Tuning a nanobody against a Rubrivirga PIN-like protein

The surface this nanobody covers is a helix and a neighbouring strand near the C-terminus of a DUF5615 family PIN-like protein from Rubrivirga. All structures and binding outcomes here are computer predictions, not measurements.

Target sequence: MHVLLDENVDRKLKRSFDPQHEVVTVREHGWSGKKNGDLLRSAEAEFDVMVTLDKSMQHQQNLPAYDLAVVLITARSNKRSAIEPAMPNVNRVLLTVEPGRLYVIAA

Starting nanobody: DVQLVESGGGLVQPGGSLRLSCAASGDIIRIYSMGWYRQAPGKQRELVATITDRGITLYADSVKGRFTISRDNAKNTVYLQMNSLRPEDTAVYYCNAFIETSDGIIYTYWGQGTLVTVSS

Folding the sequences together gives this model.
Amino acid sequence: MHVLLDENVDRKLKRSFDPQHEVVTVREHGWSGKKNGDLLRSAEAEFDVMVTLDKSMQHQQNLPAYDLAVVLITARSNKRSAIEPAMPNVNRVLLTVEPGRLYVIAA
Amino acid sequence: DVQLVESGGGLVQPGGSLRLSCAASGDIIRIYSMGWYRQAPGKQRELVATITDRGITLYADSVKGRFTISRDNAKNTVYLQMNSLRPEDTAVYYCNAFIETSDGIIYTYWGQGTLVTVSS
């Protein structure tokens, strides 16, 4: 899977993805500062899935219009140690993601 | 909402067998994946086996050849047949599922766990 890590995700989380996935951060891809709709439109052209911590994604009703899957990780904090418990389920869902769908994974 | 209920845990001697069951109920549009995790005392929770709605299975290396996951889609139930059990298989076993609910979102759900003890 081509995976985009949203800007608010610690780049060191890349280490926790299974090695078959190609993982890139928003910053590394040169998209710093892109916001929701602009980011989704840009990402759907190049990526299979975006991984984010932004809970507002649960309210994004136009997501089915994008050729992009979104994985939202919910945790007590944005710290990598609070996020990493979700990574087994993140790696599991990446095997079966469907475009235009939102997956909510609790850490 | 959605509930996952495990059953089938217990005390068994080394070399013995157990079969775990997990039934999902509630607001279920589609179950994408079901599976089993386990957590031994003082250890992190680890993946044991998963099965997708298309029948694709994945096993941890430590259980390959001894454990078999299967699924009854009509009952929204997953099973884990555990053979040749070893003391290191002792853990609380948790059911997990990715389920689409009526809002069109796929959420993770966890059961409350069932204890498996392998001891002489």

Numbering runs sequentially along each chain, without an antibody scheme. The target's helix presents N89, R92, V93 and T96, and its strand runs from R101 to A106. The binder's CDR3 pairs with that strand backbone to backbone, while side chains from all three CDRs and the framework meet the helix. Each mutant is built on the current lead, initially the starting nanobody, and compared with it.

Mutant 1. The predicted outcome of G35->E is a loss in binding. This CDR1 glycine only grazes target R92, whereas glutamate packs against it and forms a salt bridge. Crowding or the cost of burying a charge may outweigh that attraction, though the contacts don't show why.

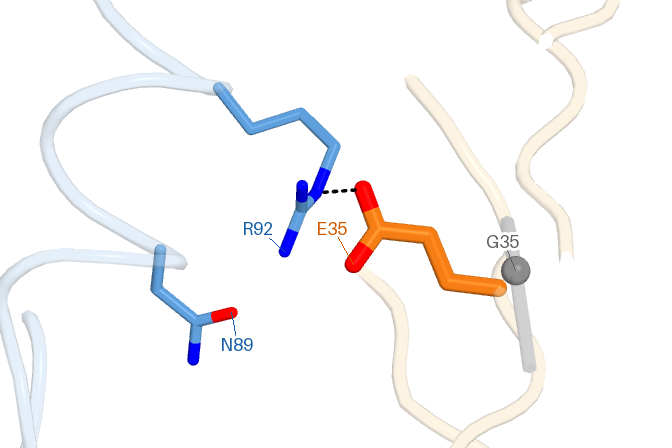
G35->E beside target N89 and R92, with the old side chain gray, the new one orange and target residues blue. The close-ups each come from a single predicted structure, whose polar contacts are dashed; the text counts only contacts that most of the models share.

Mutant 2. In silico, N96->W, F98->G and E100->L should lower affinity sharply. No reliable pose emerges. These CDR3 positions had supplied a hydrogen bond to target R92, packing along the helix and a salt bridge to target R101, and any of those could be missed.

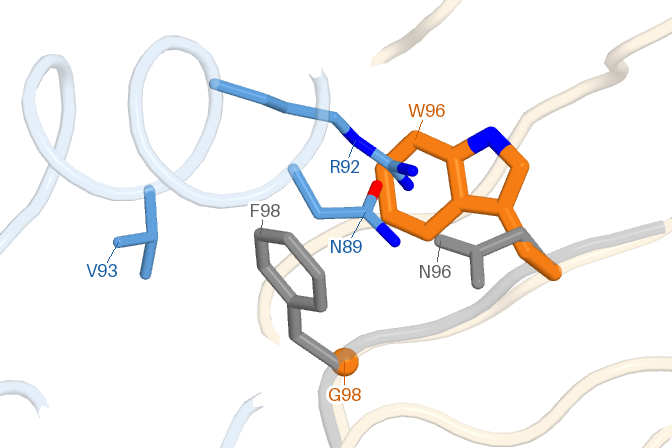
F98->G and N96->W laid onto the earlier pose, with target N89, R92 and V93.

Mutant 3. In this model, T50->Y, T52->Q and F98->L appear to leave the binder better at binding. In CDR2, tyrosine keeps threonine's packing on target R92 and adds a hydrogen bond, while position 52 still only brushes target T96. Leucine covers less helix than phenylalanine, retaining just target V93. The tyrosine is a plausible but untested source of the gain, and all three mutations enter the current lead.

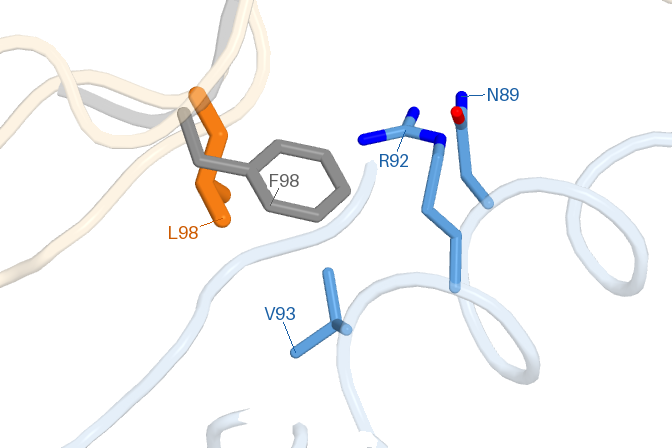
F98->L with target N89, R92 and V93.

Mutant 4. The Q52->E, L98->F and I105->K substitutions reduce predicted affinity. Phenylalanine regains target N89 and R92, and the glutamate makes little contact. Lysine keeps isoleucine's contact with target L102 and reaches target Q58, but a charge may sit poorly beside that hydrophobic strand residue.

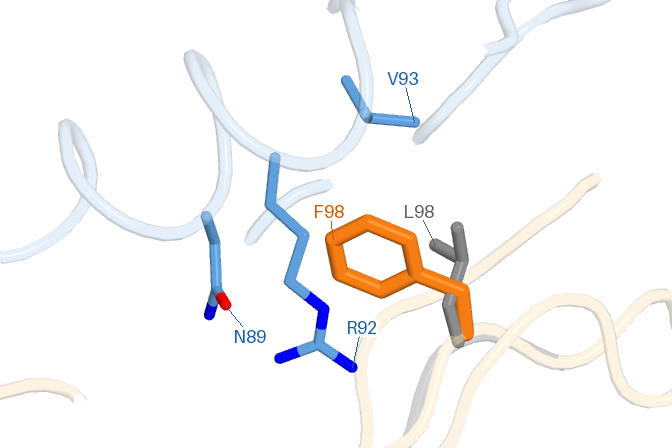
L98->F with target N89, R92 and V93.

Mutant 5. When you put S33->K, R54->I and T108->L into the binder, predicted affinity roughly holds. Lysine trades serine's hydrogen bond to target R92 for bonds to that residue's backbone and to target T96. Position 54 has no steady contact either way. Leucine gives up threonine's strand contacts and rests on target N89. Gains and losses may cancel, and the current lead stays.

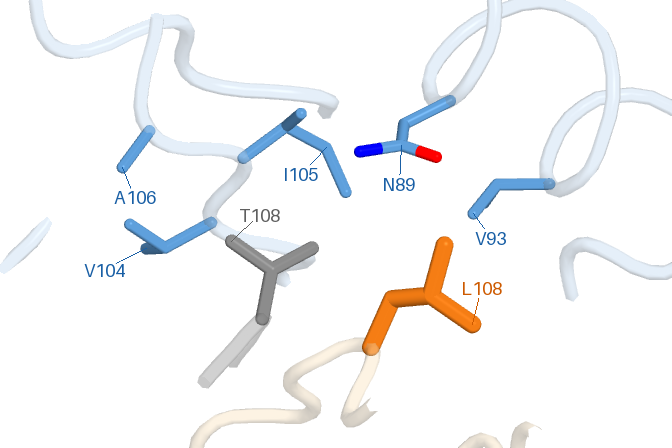
T108->L with target N89, V93, V104, I105 and A106.

Mutant 6. Versus the current lead, Y50->H, R54->Y and E100->H are predicted to bind far worse. Histidine at 50 packs on target R92 without tyrosine's hydrogen bond, and position 54 stays out of contact. The salt bridge from binder E100 to target R101 disappears, along with binder G104's backbone bond to that arginine, which may loosen CDR3.

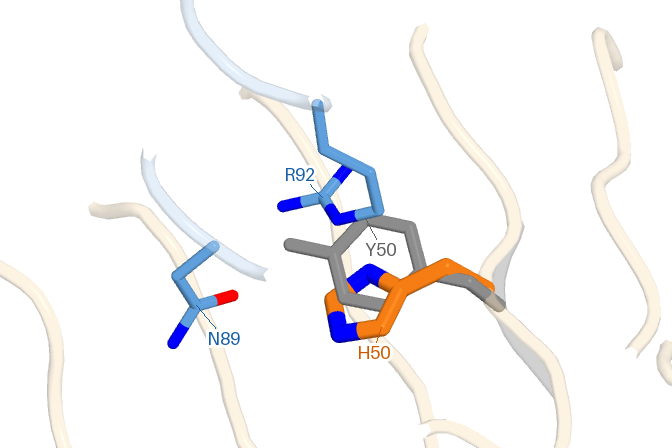
Y50->H with target N89 and R92.

Mutant 7. The computed outcome of S33->A, L98->P and Y107->N is essentially no change, so the current lead stands. The pose shifts: alanine packs on target R92 where serine had hydrogen-bonded, position 98 moves from target V93 to N89 and R92, and asparagine loses tyrosine's packing on target V104. New contacts from binder R30 and Y32 to the helix may compensate.

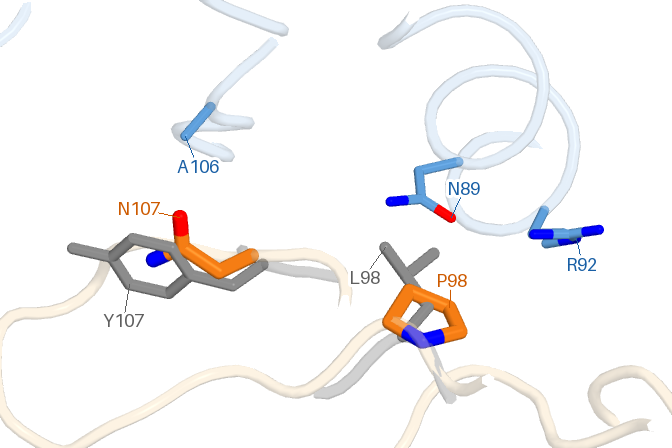
L98->P and Y107->N with target N89, R92 and A106, the old binder laid onto the new pose.

Mutant 8. In silico, S33->D, Y50->E and E100->Y should greatly weaken binding. Both new acids form salt bridges with target R92, replacing hydrogen bonds. Target R101, however, again loses its links to binder positions 100 and 104. Extra charge at one arginine seems not to make up for releasing the other.

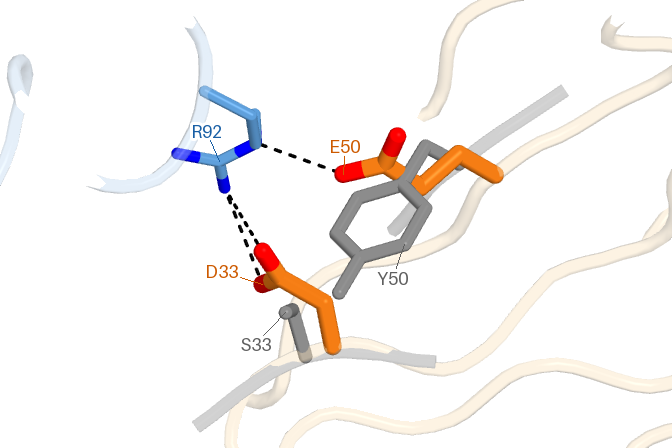
Y50->E and S33->D with target R92.

Mutant 9. In this model, L98->D, G104->A and I105->L appear to leave the binder much worse at binding. The complex has no dependable pose. Aspartate puts a charge where leucine met target V93, alanine may restrict a backbone that bonded to target R101, and leucine reshapes the side chain that met target L102. Their effects cannot be separated.

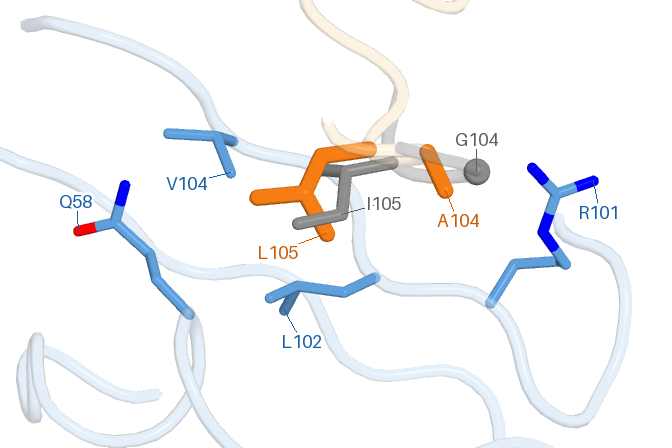
I105->L and G104->A with target Q58, R101, L102 and V104.

Mutant 10. The Y50->W, L98->N and I105->F substitutions cut predicted affinity heavily. The larger rings reach further, tryptophan to target T96 and phenylalanine to target Q58. But asparagine hardly meets target V93, and hydrogen bonds from binder S33, Y37 and Y50 to the helix vanish. Added bulk seems a poor substitute for that fit.

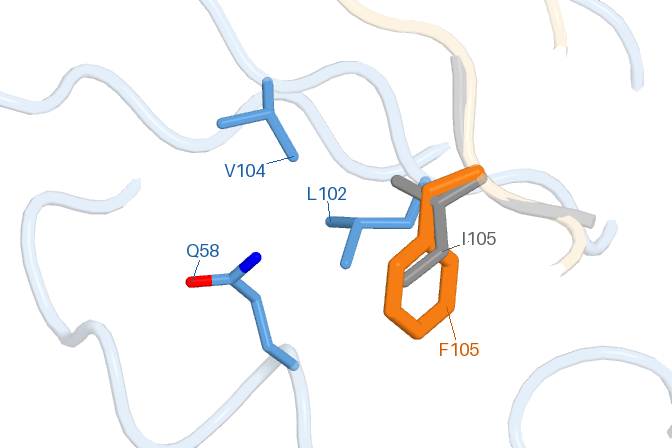
I105->F with target Q58, L102 and V104.

Mutant 11. When you put Y32->H, S33->D and T108->D into the binder, predicted affinity rises. Aspartate at 33 turns a hydrogen bond with target R92 into a salt bridge, this time with binder Y50 and E100 intact. Aspartate at 108 keeps threonine's strand contacts and adds a hydrogen bond to target N89. These gains plausibly outweigh histidine's loss of tyrosine's bond to target R101. All three join the current lead.

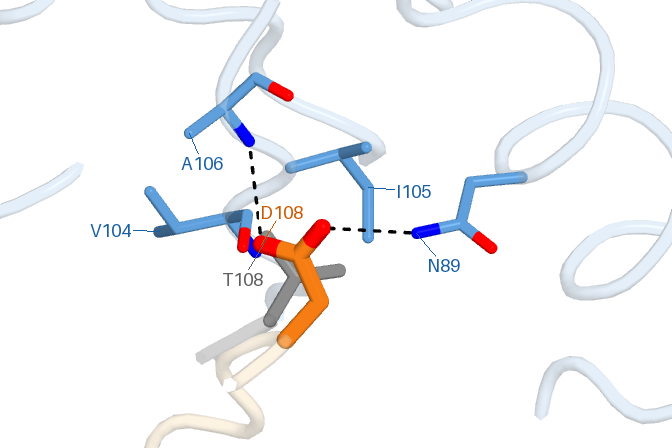
T108->D with target N89, V104, I105 and A106.

Mutant 12. Versus the current lead, D33->S, Y107->K and D108->E bind worse in the model. Lysine still packs on target V104, and glutamate reproduces aspartate's contacts. The clearest change is serine giving up the salt bridge to target R92, making it the likeliest cause.

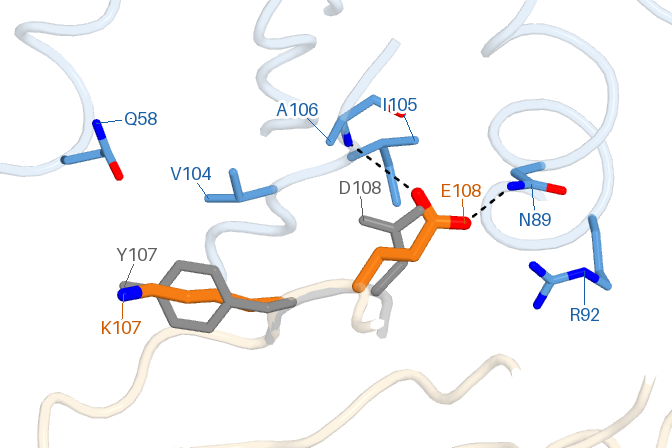
D108->E and Y107->K with target Q58, N89, R92, V104, I105 and A106.

Mutant 13. The predicted outcome of Y50->E, I105->W and I106->L is a large loss. The model cannot place the binder with confidence. The tyrosine had rested on target R92 and the isoleucines had lined target R101 through V104, so both halves of the interface may be disturbed.

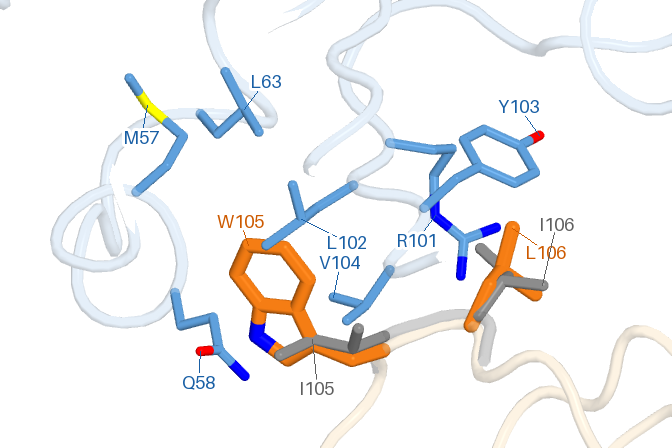
I105->W and I106->L laid onto the earlier pose, with target M57, Q58, L63 and R101 through V104.

Mutant 14. In silico, D33->S, L98->F and E100->P should lower affinity steeply. The binder adopts a different pose, with serine on target T96 and proline against target V93, T96 and Y103. Phenylalanine covers the same residues as leucine. The salt bridges from positions 33 and 100 to target R92 and R101 are gone, probably unmooring the original arrangement.

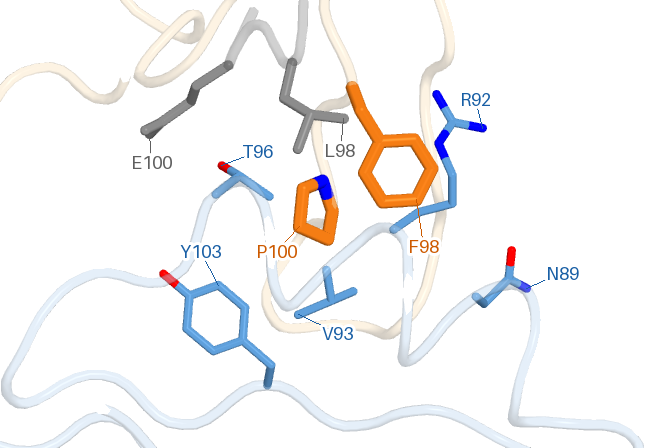
L98->F and E100->P with target N89, R92, V93, T96 and Y103, the old binder laid onto the new pose.

Mutant 15. In this model, L98->F alone appears to leave the binder better at binding. Leucine packed on target R92 and V93, and the broader ring also reaches target N89 and I105, spanning helix and strand. Binder Y37 gains packing on target P88 and N89. This suggests that the accompanying mutations drove the results of mutants 3, 4 and 14. Phenylalanine returns to the current lead.

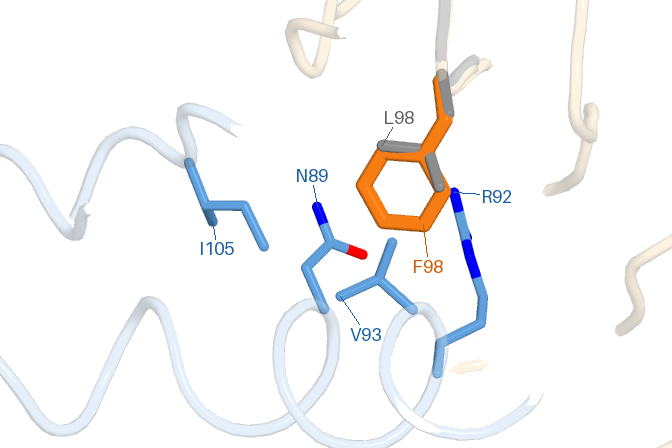
L98->F with target N89, R92, V93 and I105.

Mutant 16. The I106->L substitution greatly reduces predicted affinity. Leucine keeps the packing on target R101 and Y103 and the backbone bonds to target L102 and V104, so its contacts don't explain the drop. Isoleucine's beta-branching favors strand geometry, which may be what is lost.

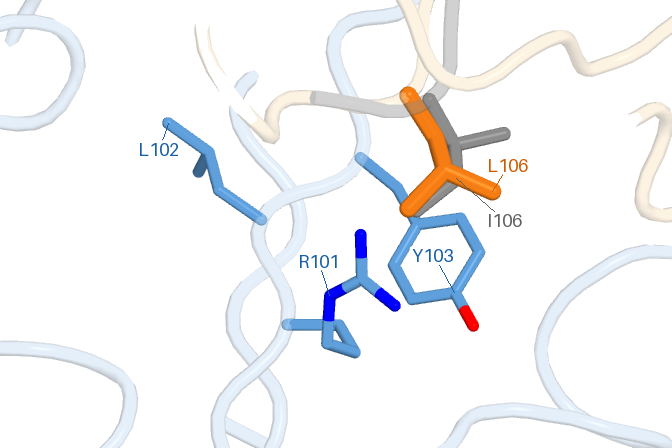
I106->L with target R101, L102 and Y103.

The best design overall is mutant 15, predicted to bind far better than the start through a confidently modelled interface. It carries Y32->H, S33->D, T50->Y, T52->Q and T108->D.

Final nanobody: DVQLVESGGGLVQPGGSLRLSCAASGDIIRIHDMGWYRQAPGKQRELVAYIQDRGITLYADSVKGRFTISRDNAKNTVYLQMNSLRPEDTAVYYCNAFIETSDGIIYDYWGQGTLVTVSS

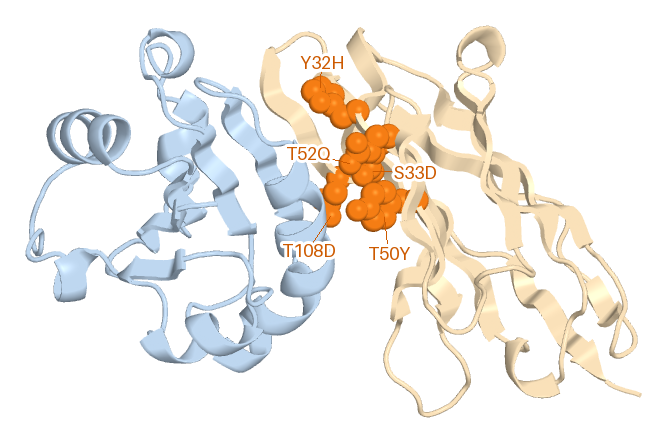
The final complex, with the target pale blue, the binder pale orange and side chains that differ from the start as orange spheres.

The predictions favor a binder that pairs CDR3 with the target's strand and gives each of the target's arginines, R92 and R101, an acidic partner. Along the strand, that means binder E100 facing target R101, isoleucine at 106, and probably G104 and I105 left alone. Along the helix, they favor binder F98 over target V93, D33 and Y50 around target R92, and Y37, N96 and D108 hydrogen-bonding to target N89. Support is most direct for binder F98 and I106, since the other preferences rest on combined mutations or contacts alone.

The mutations to avoid in this model are glutamate at binder position 35 and leucine at 106. Replacing binder E100 or I105, or putting glycine, aspartate or asparagine at 98, also accompanies a predicted loss every time, though always alongside other mutations.